Mutational analysis of a nanobody against a DUF4406 domain-containing protein

The target was a DUF4406 domain-containing protein from Pseudomonadota.

Target sequence: MKRLYIAGPMSGLPDLNFPAFHAEAARLRDLGYRVVNPAEINVDPSLGWAACMRADIAQLVTCDGVALLPGWENSRGARLEQHIAQSLGMPTVPAAALVDRVTEVEPCTC

Starting nanobody, numbered sequentially: EVQLVESGGGLVQPGRSLTLSCAASGFTFSDDIMGWYRQAPGKQRELVALIQKSGILDADSVKGRFTISRDNAKNSIYLQMNSLRPEDTALYYCAKVGSYSTGPSSPAKIYWGQGTQVTVSS

Computed backbone of the complex, before any changes:
């Protein structure tokens, strides 16, 4: 089972963008992935960026790949996480590219 | 601009192999994320495999049977499909996965080929 780390922007967004992280974690878990969600790791963001990032990187290096949220390119933390993952040979892909393995659609009545 | 042309599909018996090819143009190939998706009748399109410079992410349903590869000199990706099963019957799409744009609401754009049909007949 693939273990995925979610990377994306937090700083400067409403609620530190935690709802987007939680929604994506739920979606990926429903698809059968194991998910490391930084919004679940960094329960006290007042510890500061470096302390939160150390905790995140410790989990990141245990993952099989990174799922990237929109806007990650403008986030200092997400860019660092993507760079580490890429350097370690881990796939880093937009989360939207991770679709259902098997999903039934309504039949086309042609 | 972005053009993706799949080939290599066909009708095969269970247990056989096929190689799909996708020729790409209209972008700088070497750094992009590319992949294969498939859509069976009555089902949603699903990821088969993605390939990028740093690594490969494949679906568990095809692990050990399908191998994605790329040839940057030919601007092409390939899908080697072994031990084919009737459940692998689908329209197979080559895809280029764009990075997110820098806008806060900009979703990732996926560019699709026309698809190549693979039919595994028992």
């Amino acid at each position: 089972m693939k273990r995925l780390y979610i990377a994306g922007p937090m700083s400067g967004l409403p609620d530190l963008n935690f709802p987007a992280f939680h929604a994506e974690a739920a979606r990926l878990r429903d698809l059968g992935y194991r998910v490391v969600n930084p919004a679940e790791i960094n329960v006290d963001p007042s510890l500061g960026w470096a302390a939160c990032m150390r905790a995140d990187i410790a989990q990141l290096v245990t993952c099989d790949g990174v799922a990237l949220l929109p806007g990650w390119e403008n986030s200092r933390g997400a860019r660092l996480e993507q760079h580490i993952a890429q350097s370690l040979g881990m796939p880093t892909v937009p989360a939207a590219a991770l679709v259902d393995r098997v999903t039934e659609v309504e039949p086309c009545t042609c | 601009e972005v053009q993706l042309v799949e080939s290599g599909g066909g009708l095969v018996q269970p247990g056989r192999s096929l190689t799909l090819s996708c020729a790409a143009s209209g972008f700088t190939f070497s750094d992009d994320i590319m992949g294969w998706y498939r859509q069976a009748p009555g089902k949603q399109r699903e990821l088969v495999a993605l390939i990028q410079k740093s690594g490969i992410l494949d679906a568990d349903s095809v692990k050990g049977r399908f191998t994605i590869s790329r040839d940057n000199a030919k601007n092409s990706i390939y899908l080697q499909m072994n031990s084919l099963r009737p459940e692998d019957t689908a329209l197979y799409y080559c895809a280029k996965v764009g990075s997110y744009s820098t806008g806060p609401s900009s979703p990732a754009k996926i560019y699709w080929g026309q698809g190549t049909q693979v039919t595994v007949s028992s």

All structures and binding outcomes described here were computed rather than measured.

Step 1 mutated binder Leu50 to His, Ile56 to Leu and Leu57 to Ile in CDR2. Leu50 had rested on target Val93, Leu57 on target Lys2 and Pro91, and Ile56 had grazed that proline. Against the template (the best design so far), the variant likely lost heavily on binding. It could not be placed reliably, perhaps because polar histidine suited the hydrophobic valine poorly.

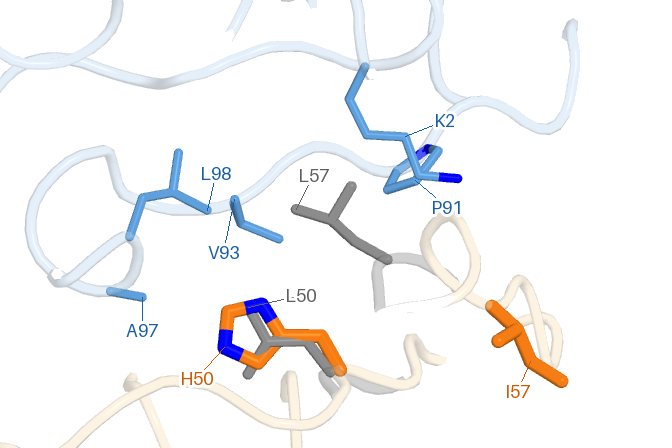
Leu50 to His and Leu57 to Ile on the template pose, with old side chains gray, new ones orange and target residues, including Lys2, Pro91 and Val93, blue. Only one of the repeated predictions is pictured each time, with dashes for its possible hydrogen bonds; the text counts only contacts that most of the models share.

Step 2 changed Gln52 to Leu, Tyr100 to Trp and Ile110 to Val. Gln52 and Tyr100 had hydrogen-bonded to the target backbone at Thr92 and Leu68, respectively, while Ile110 skimmed target Ala96 and Ala97. Put simply, the binder was predicted to stick far less tightly. No dependable pose emerged, possibly because two hydrogen-bonding groups were removed together.

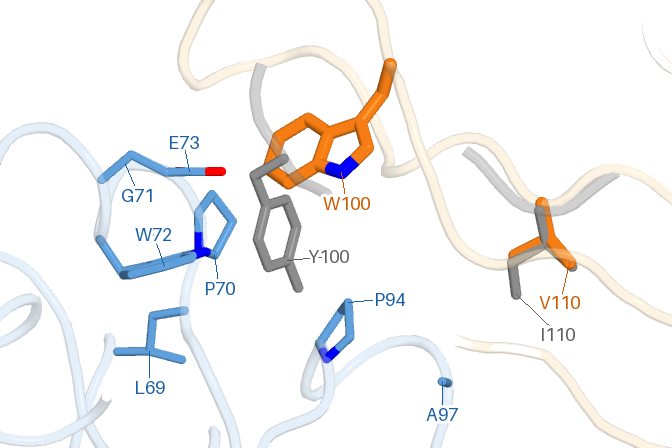
Tyr100 to Trp and Ile110 to Val on the template pose, near target Pro70, Trp72 and Ala97.

Step 3 introduced Leu57 to Tyr, Ser101 to Lys and Ala108 to Val. Leu57 had contacted target Lys2 and Pro91, Ser101 had brushed target Glu73, and Ala108 had met target Pro94. The modelled complex bound less tightly than the template. Its geometry was uncertain, so contacts offered no explanation.

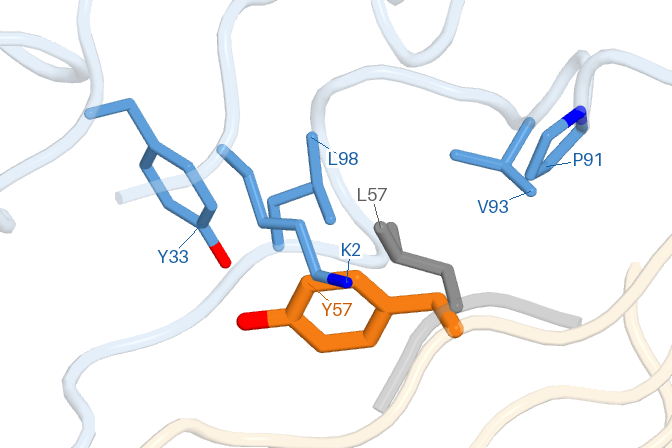
Leu57 to Tyr on the template pose, near target Lys2, Tyr33 and Pro91.

Step 4 changed Tyr100 to Phe and Ala108 to Pro in CDR3. Besides its hydrogen bond, Tyr100 had lain against target Leu68, Leu69, Pro70, Trp72 and Pro94, the last shared with Ala108. The pair likely won on binding against the template and was carried forward. Pro108 kept the proline contact, whereas Phe100 only grazed target Glu73. Binder Asp60 gained a salt bridge to target Lys2, and Ser101 hydrogen-bonded to target Gly71 and Glu73, although Ser54 lost contacts. The new bonds, or a loop stiffened by proline, may have outweighed the losses.

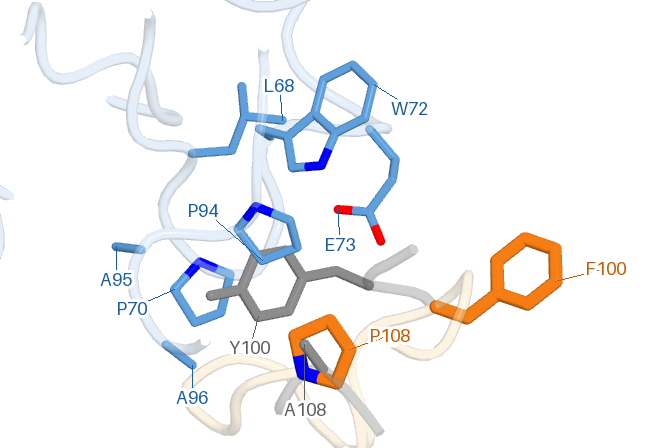
Tyr100 to Phe and Ala108 to Pro, with target Leu68, Trp72, Glu73 and Pro94.

Step 5 mutated Ser99 to Asp and Ser106 to Asn, which had lightly touched target Glu73 and Pro70, respectively. The binder was expected to stick less tightly. Neither replacement held a contact, and although Phe100 gained packing, the new bonds from Asp60 and Ser101 disappeared. Repulsion between Asp99 and target Glu73 may have contributed.

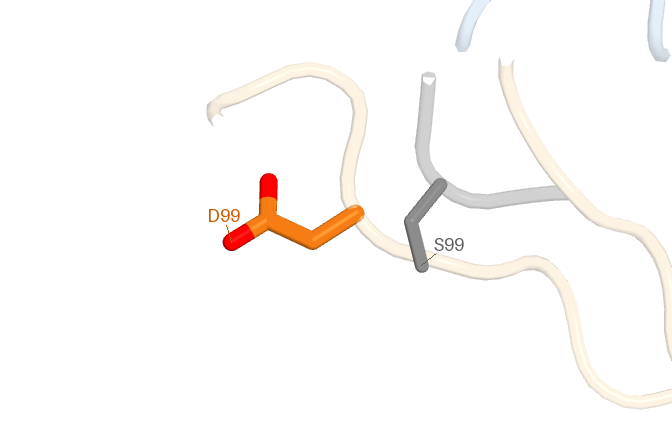
Ser99 to Asp, with no target residue close enough to draw.

Step 6 combined Gln52 to Asn, Phe100 to Tyr and Gly103 to Ser. Gln52 had engaged target Pro91 and Thr92, while Phe100 and Gly103 skimmed target Glu73 and Pro70. The complex was predicted to bind less tightly than the template. Without a reliable pose, the cause remained unclear.

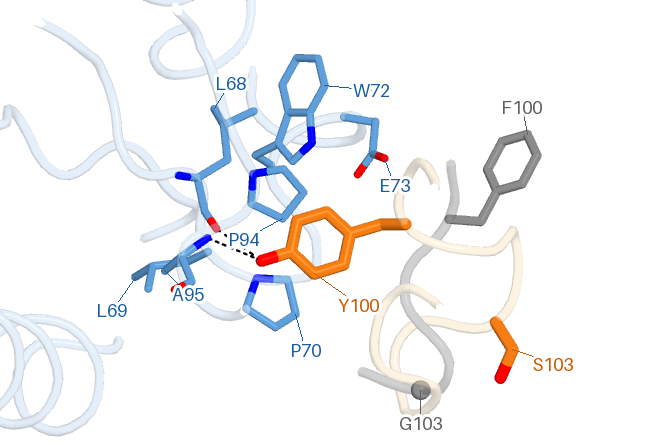
Phe100 to Tyr and Gly103 to Ser, with target Leu68, Pro70 and Glu73.

Step 7 changed Ile56 to Val, Val97 to Ala and Ser106 to Tyr. Val97 had sat against target Pro94 and Ala97, while the others grazed target Pro91 and Pro70. Against the template, this set likely lost on binding. In a shifted pose, Tyr106 hydrogen-bonded to the target backbone at Leu68 and Ala95, but binder Ala97 made no lasting contact. Alanine was probably too short to preserve the hydrophobic packing.

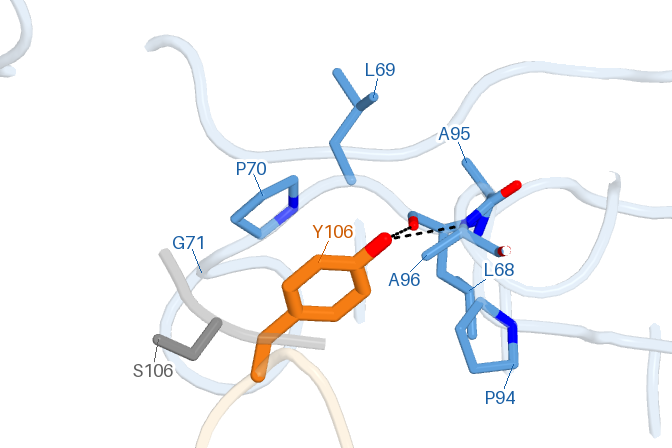
Ser106 to Tyr, with the template overlaid on the variant pose, near target Leu68, Pro70 and Ala95.

Step 8 introduced Ser105 to Tyr, Pro107 to Leu and Pro108 to Ile. The serine had brushed target Pro70, and the prolines had rested on target Ala96 and Pro94. The mutations were predicted to loosen the binder's hold. Of the three, only Ile108 kept contact, at target Pro94 and Ala96, and the Asp60 and Ser101 bonds were lost. Removing both prolines may have made the loop too flexible.

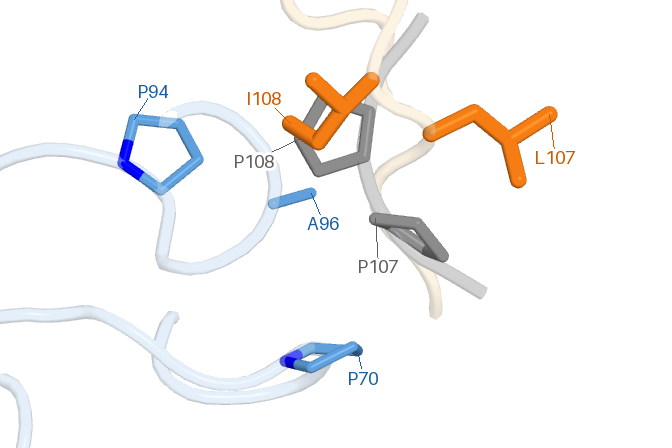
Pro108 to Ile and Pro107 to Leu, with target Pro70, Pro94 and Ala96.

Step 9 paired Gln52 to Leu with Ile110 to Val. Gln52 had bonded to the target Thr92 backbone, while Ile110 skirted target Ala96, Ala97 and Val102. The modelled complex bound far less tightly than the template. As in step 2, no clear pose emerged. The leucine side chain cannot hydrogen-bond, a plausible cause, although these mutations were never separated.

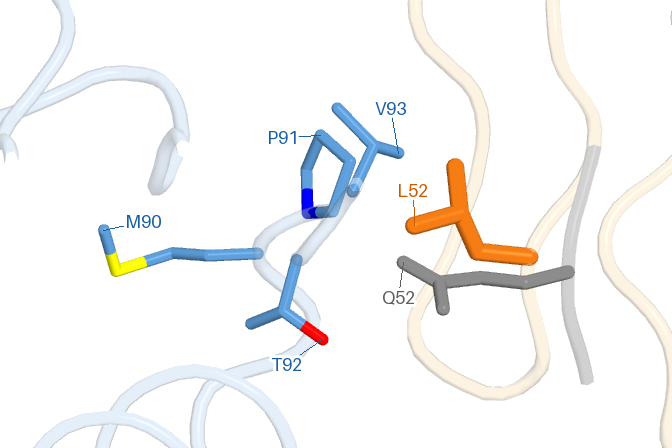
Gln52 to Leu on the template pose, near target Pro91 and Thr92.

Step 10 changed Phe100 to Leu and Ser106 to Thr, previously in marginal contact with target Glu73 and Pro70. The pair likely lost to the template on binding. Leu100 lay on target Val93 and Pro94 and bonded through its backbone to target Trp72, while Thr106 held no contact. These gains apparently did not offset losing the Asp60 and Ser101 bonds.

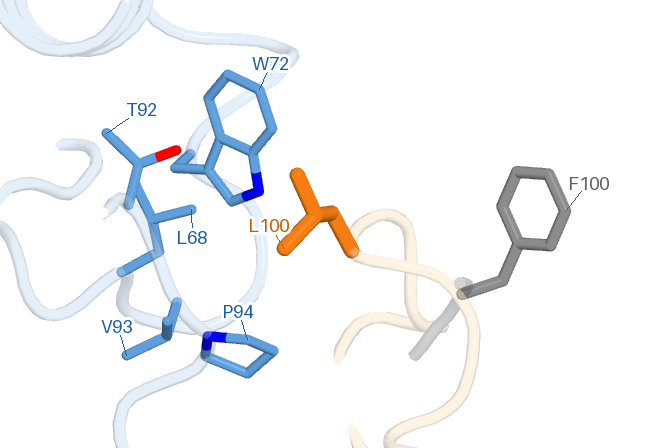
Phe100 to Leu, with the template overlaid on the variant pose, near target Trp72, Val93 and Pro94.

Step 11 combined Gln52 to Asp, Phe100 to Tyr and Pro107 to Arg. Gln52 had engaged target Pro91 and Thr92, Phe100 had grazed target Glu73, and Pro107 had met target Ala96. Put simply, the binder was predicted to stick more tightly, and it became the template. Asp52 kept the backbone hydrogen bond, while Arg107 found no stable partner. Tyr100 settled against target Leu68, Leu69, Pro70, Trp72 and Pro94, bonding to the target backbone at Leu68 and Ala95. Its hydroxyl plausibly anchored the ring, but the same mutation had accompanied a loss in step 6, so the accompanying changes evidently mattered.

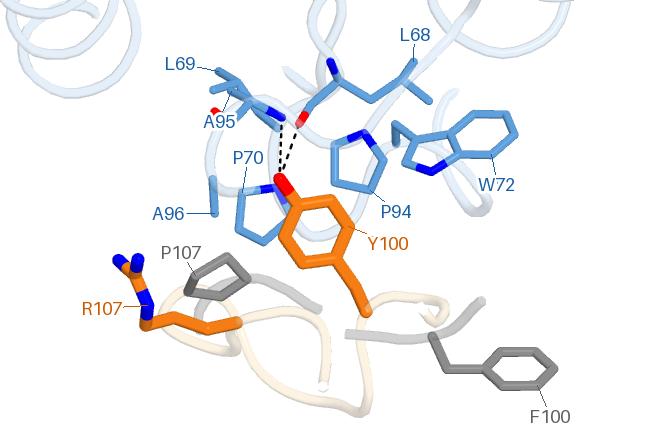
Phe100 to Tyr and Pro107 to Arg, with target Leu68, Pro70, Ala95 and Ala96.

Step 12 mutated Ser54 to Leu and Asp58 to Tyr. Ser54 had hydrogen-bonded to the backbone of target Gln86 and lain against target Gly89, and Asp58 had formed a salt bridge with target Lys2. The complex was expected to bind far less tightly than the template. No reliable pose was found, possibly because bulky, uncharged side chains could not replace either polar interaction.

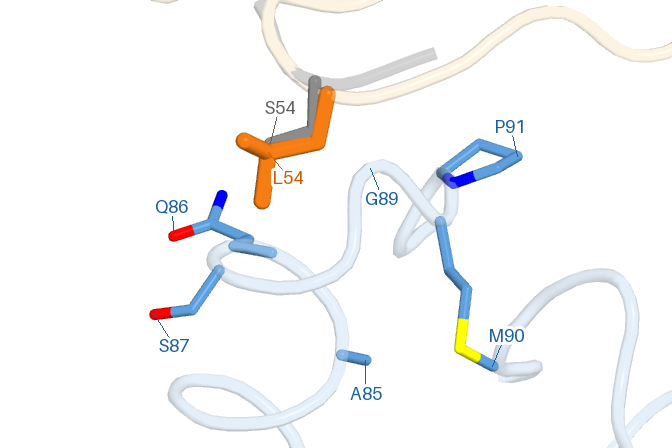
Ser54 to Leu on the template pose, near target Gln86 and Gly89.

Step 13 introduced Ala59 to Trp, Tyr100 to Asn and Ser106 to Phe. Tyr100 had occupied the site around target Leu68, while the others brushed target Arg101 and Pro70. Against the template, the set likely lost on binding by a wide margin. The binder adopted a different pose, with Trp59 on target Lys2, Pro91, Val93 and Leu98, and neither Asn100 nor Phe106 engaged. Losing the aromatic anchor may have released CDR3.

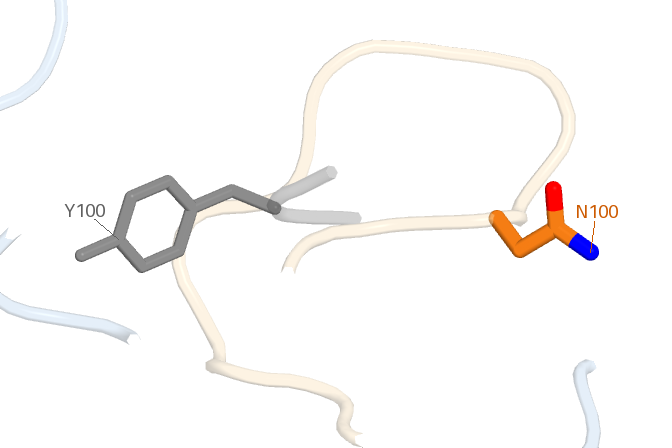
Tyr100 to Asn, with the template overlaid on the variant pose and no target residue near enough to draw.

Step 14 changed Gly55 to Asp and Tyr100 to Glu. Gly55 had skimmed target Gly89 and Pro91, and Tyr100 had bridged target Leu68 and Ala95. The binder was predicted to stick much less tightly. Its placement was unresolved, but a carboxylate would presumably suit the tyrosine's largely nonpolar site poorly.

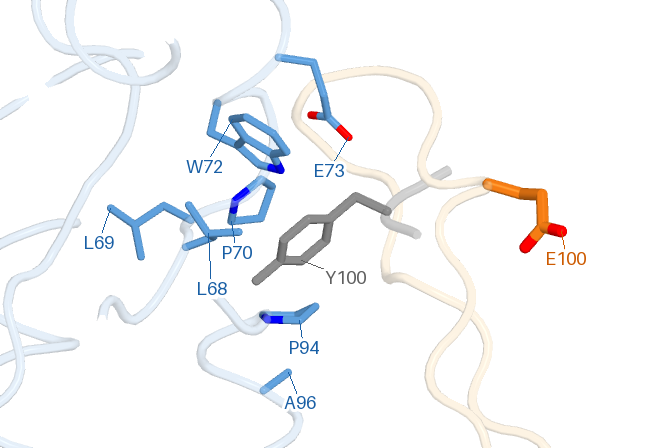
Tyr100 to Glu on the template pose, near target Leu68, Trp72 and Glu73.

Step 15 combined Ile33 to Trp in CDR1 with Ser54 to Asn and Leu57 to Asp. Ile33 had covered target Val93 and Pro94, Ser54 target Gln86 and Gly89, and Leu57 target Lys2 and Leu4. The modelled complex bound far less tightly than the template. The pose shifted, leaving Trp33 on target Pro94 alone and both Asn54 and Asp57 disengaged. Added bulk and a charge in place of leucine may each have disturbed the fit against the target strands.

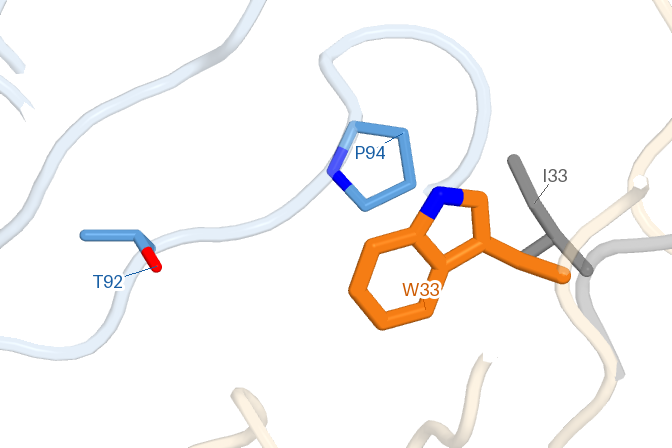
Ile33 to Trp, with the template overlaid on the variant pose, near target Thr92 and Pro94.

Step 16 mutated Asp52 to His and Arg107 to Pro. Asp52 had engaged target Pro91 and Thr92, whereas Arg107 had no steady partner. The pair likely lost heavily to the template on binding. No trustworthy pose emerged. Because earlier templates had accommodated Pro107, the bulkier histidine seemed the likelier cause.

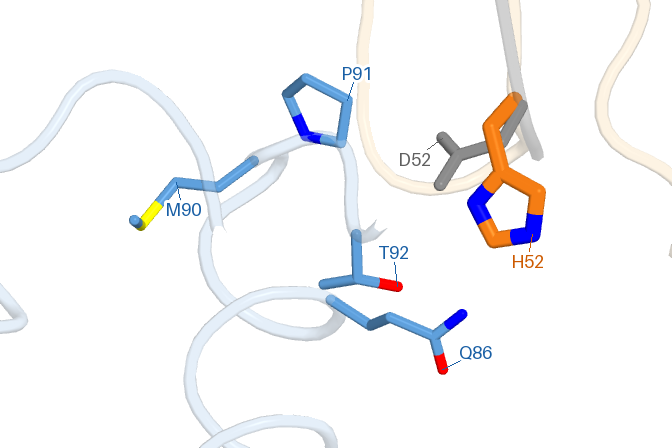
Asp52 to His on the template pose, near target Pro91 and Thr92.

Step 17 changed Ile56 to Val, Val97 to Ile and Pro108 to Leu. Ile56 had grazed target Pro91, Val97 had contacted target Pro94 and Ala97, and Pro108 target Pro94 and Ala96. The binder was expected to stick more tightly, and all three mutations entered the template. Val56 and Ile97 kept their predecessors' contacts, while Leu108 also reached target Ala97. Framework Leu47 gained a backbone hydrogen bond to target Val99, and Arg107 now formed a salt bridge with target Glu106. Slightly larger aliphatic side chains probably covered the nonpolar patch more fully.

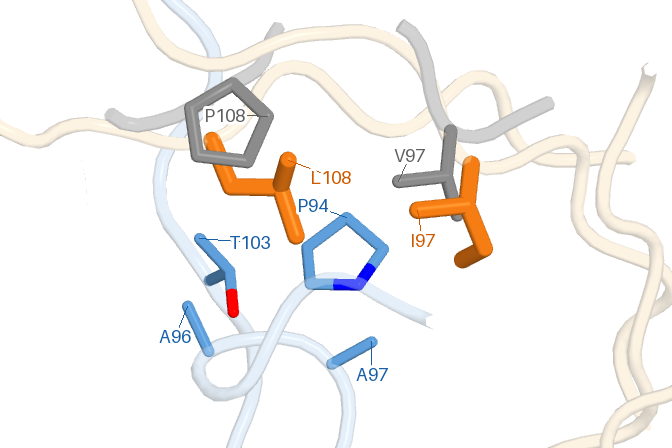
Pro108 to Leu and Val97 to Ile, with target Pro94, Ala96 and Ala97.

Step 18 introduced Asp58 to Gln, Arg107 to Phe and Lys109 to Gln. Asp58 and Arg107 had paired with target Lys2 and Glu106, while Lys109 had no stable contact. The predicted complex bound far less tightly than the template. It lacked a clear pose, plausibly because both salt bridges were removed.

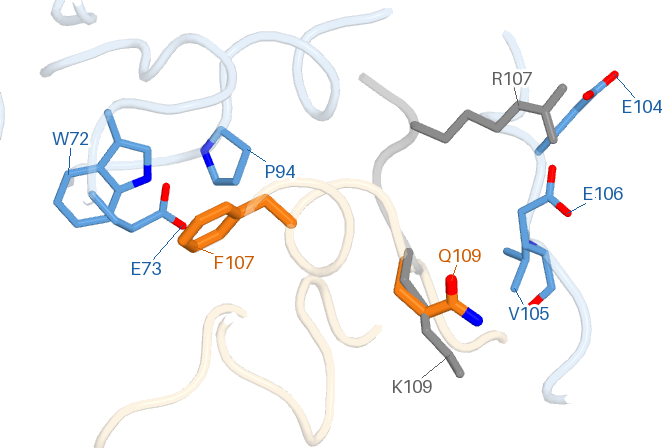
Arg107 to Phe and Lys109 to Gln on the template pose, near target Trp72, Glu104 and Glu106.

Step 19 combined Val56 to Lys, Asp58 to Gln and Tyr100 to Leu. Val56 had brushed target Pro91, Asp58 had paired with target Lys2, and Tyr100 had bonded to the target backbone at Leu68, Ala95 and Ala96. Against the template, the variant likely lost by a wide margin on binding. It could not be positioned reliably, perhaps for want of both the salt bridge and the tyrosine hydroxyl.

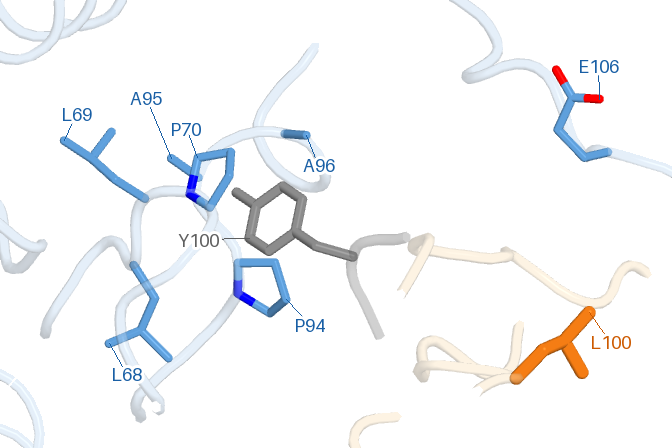
Tyr100 to Leu on the template pose, near target Leu68, Ala95 and Ala96.

The best design overall came from step 17 and was predicted to bind far better than the start, with a confidently modelled interface. It carried Gln52 to Asp, Ile56 to Val, Val97 to Ile, Pro107 to Arg and Ala108 to Leu.

Final sequence: EVQLVESGGGLVQPGRSLTLSCAASGFTFSDDIMGWYRQAPGKQRELVALIDKSGVLDADSVKGRFTISRDNAKNSIYLQMNSLRPEDTALYYCAKIGSYSTGPSSRLKIYWGQGTQVTVSS

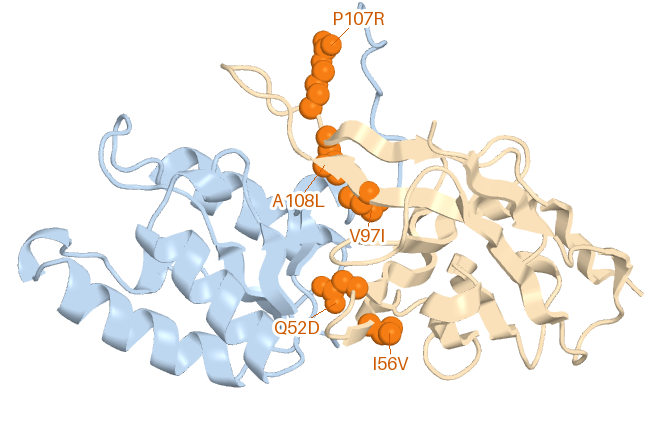
The whole final complex, with the target pale blue, the binder pale orange and side chains differing from the start as orange spheres.

Overall, the predictions favored medium-sized aliphatic side chains on the target's nonpolar surface: binder Ile33 and Leu50 on target Val93, Leu57 on target Leu4 and Leu98, and Ile97 and Leu108 around target Pro94 and Ala97. They also favored hydrogen bonds to exposed target backbone, from Asp or Gln at binder position 52, a small serine at 54, tyrosine at 100 and framework Tyr37, Arg45 and Leu47. Binder Asp58 and Arg107 supplied charges complementary to target Lys2 and Glu106. Because mutations always came in groups, individual preferences remained inferences. With that caveat, the predictions disfavored bulky replacements at binder positions 33, 52 and 54, polar residues at 50 and 57, a shortened side chain at 97, loss of the charge at 58, and nonaromatic residues or tryptophan at 100.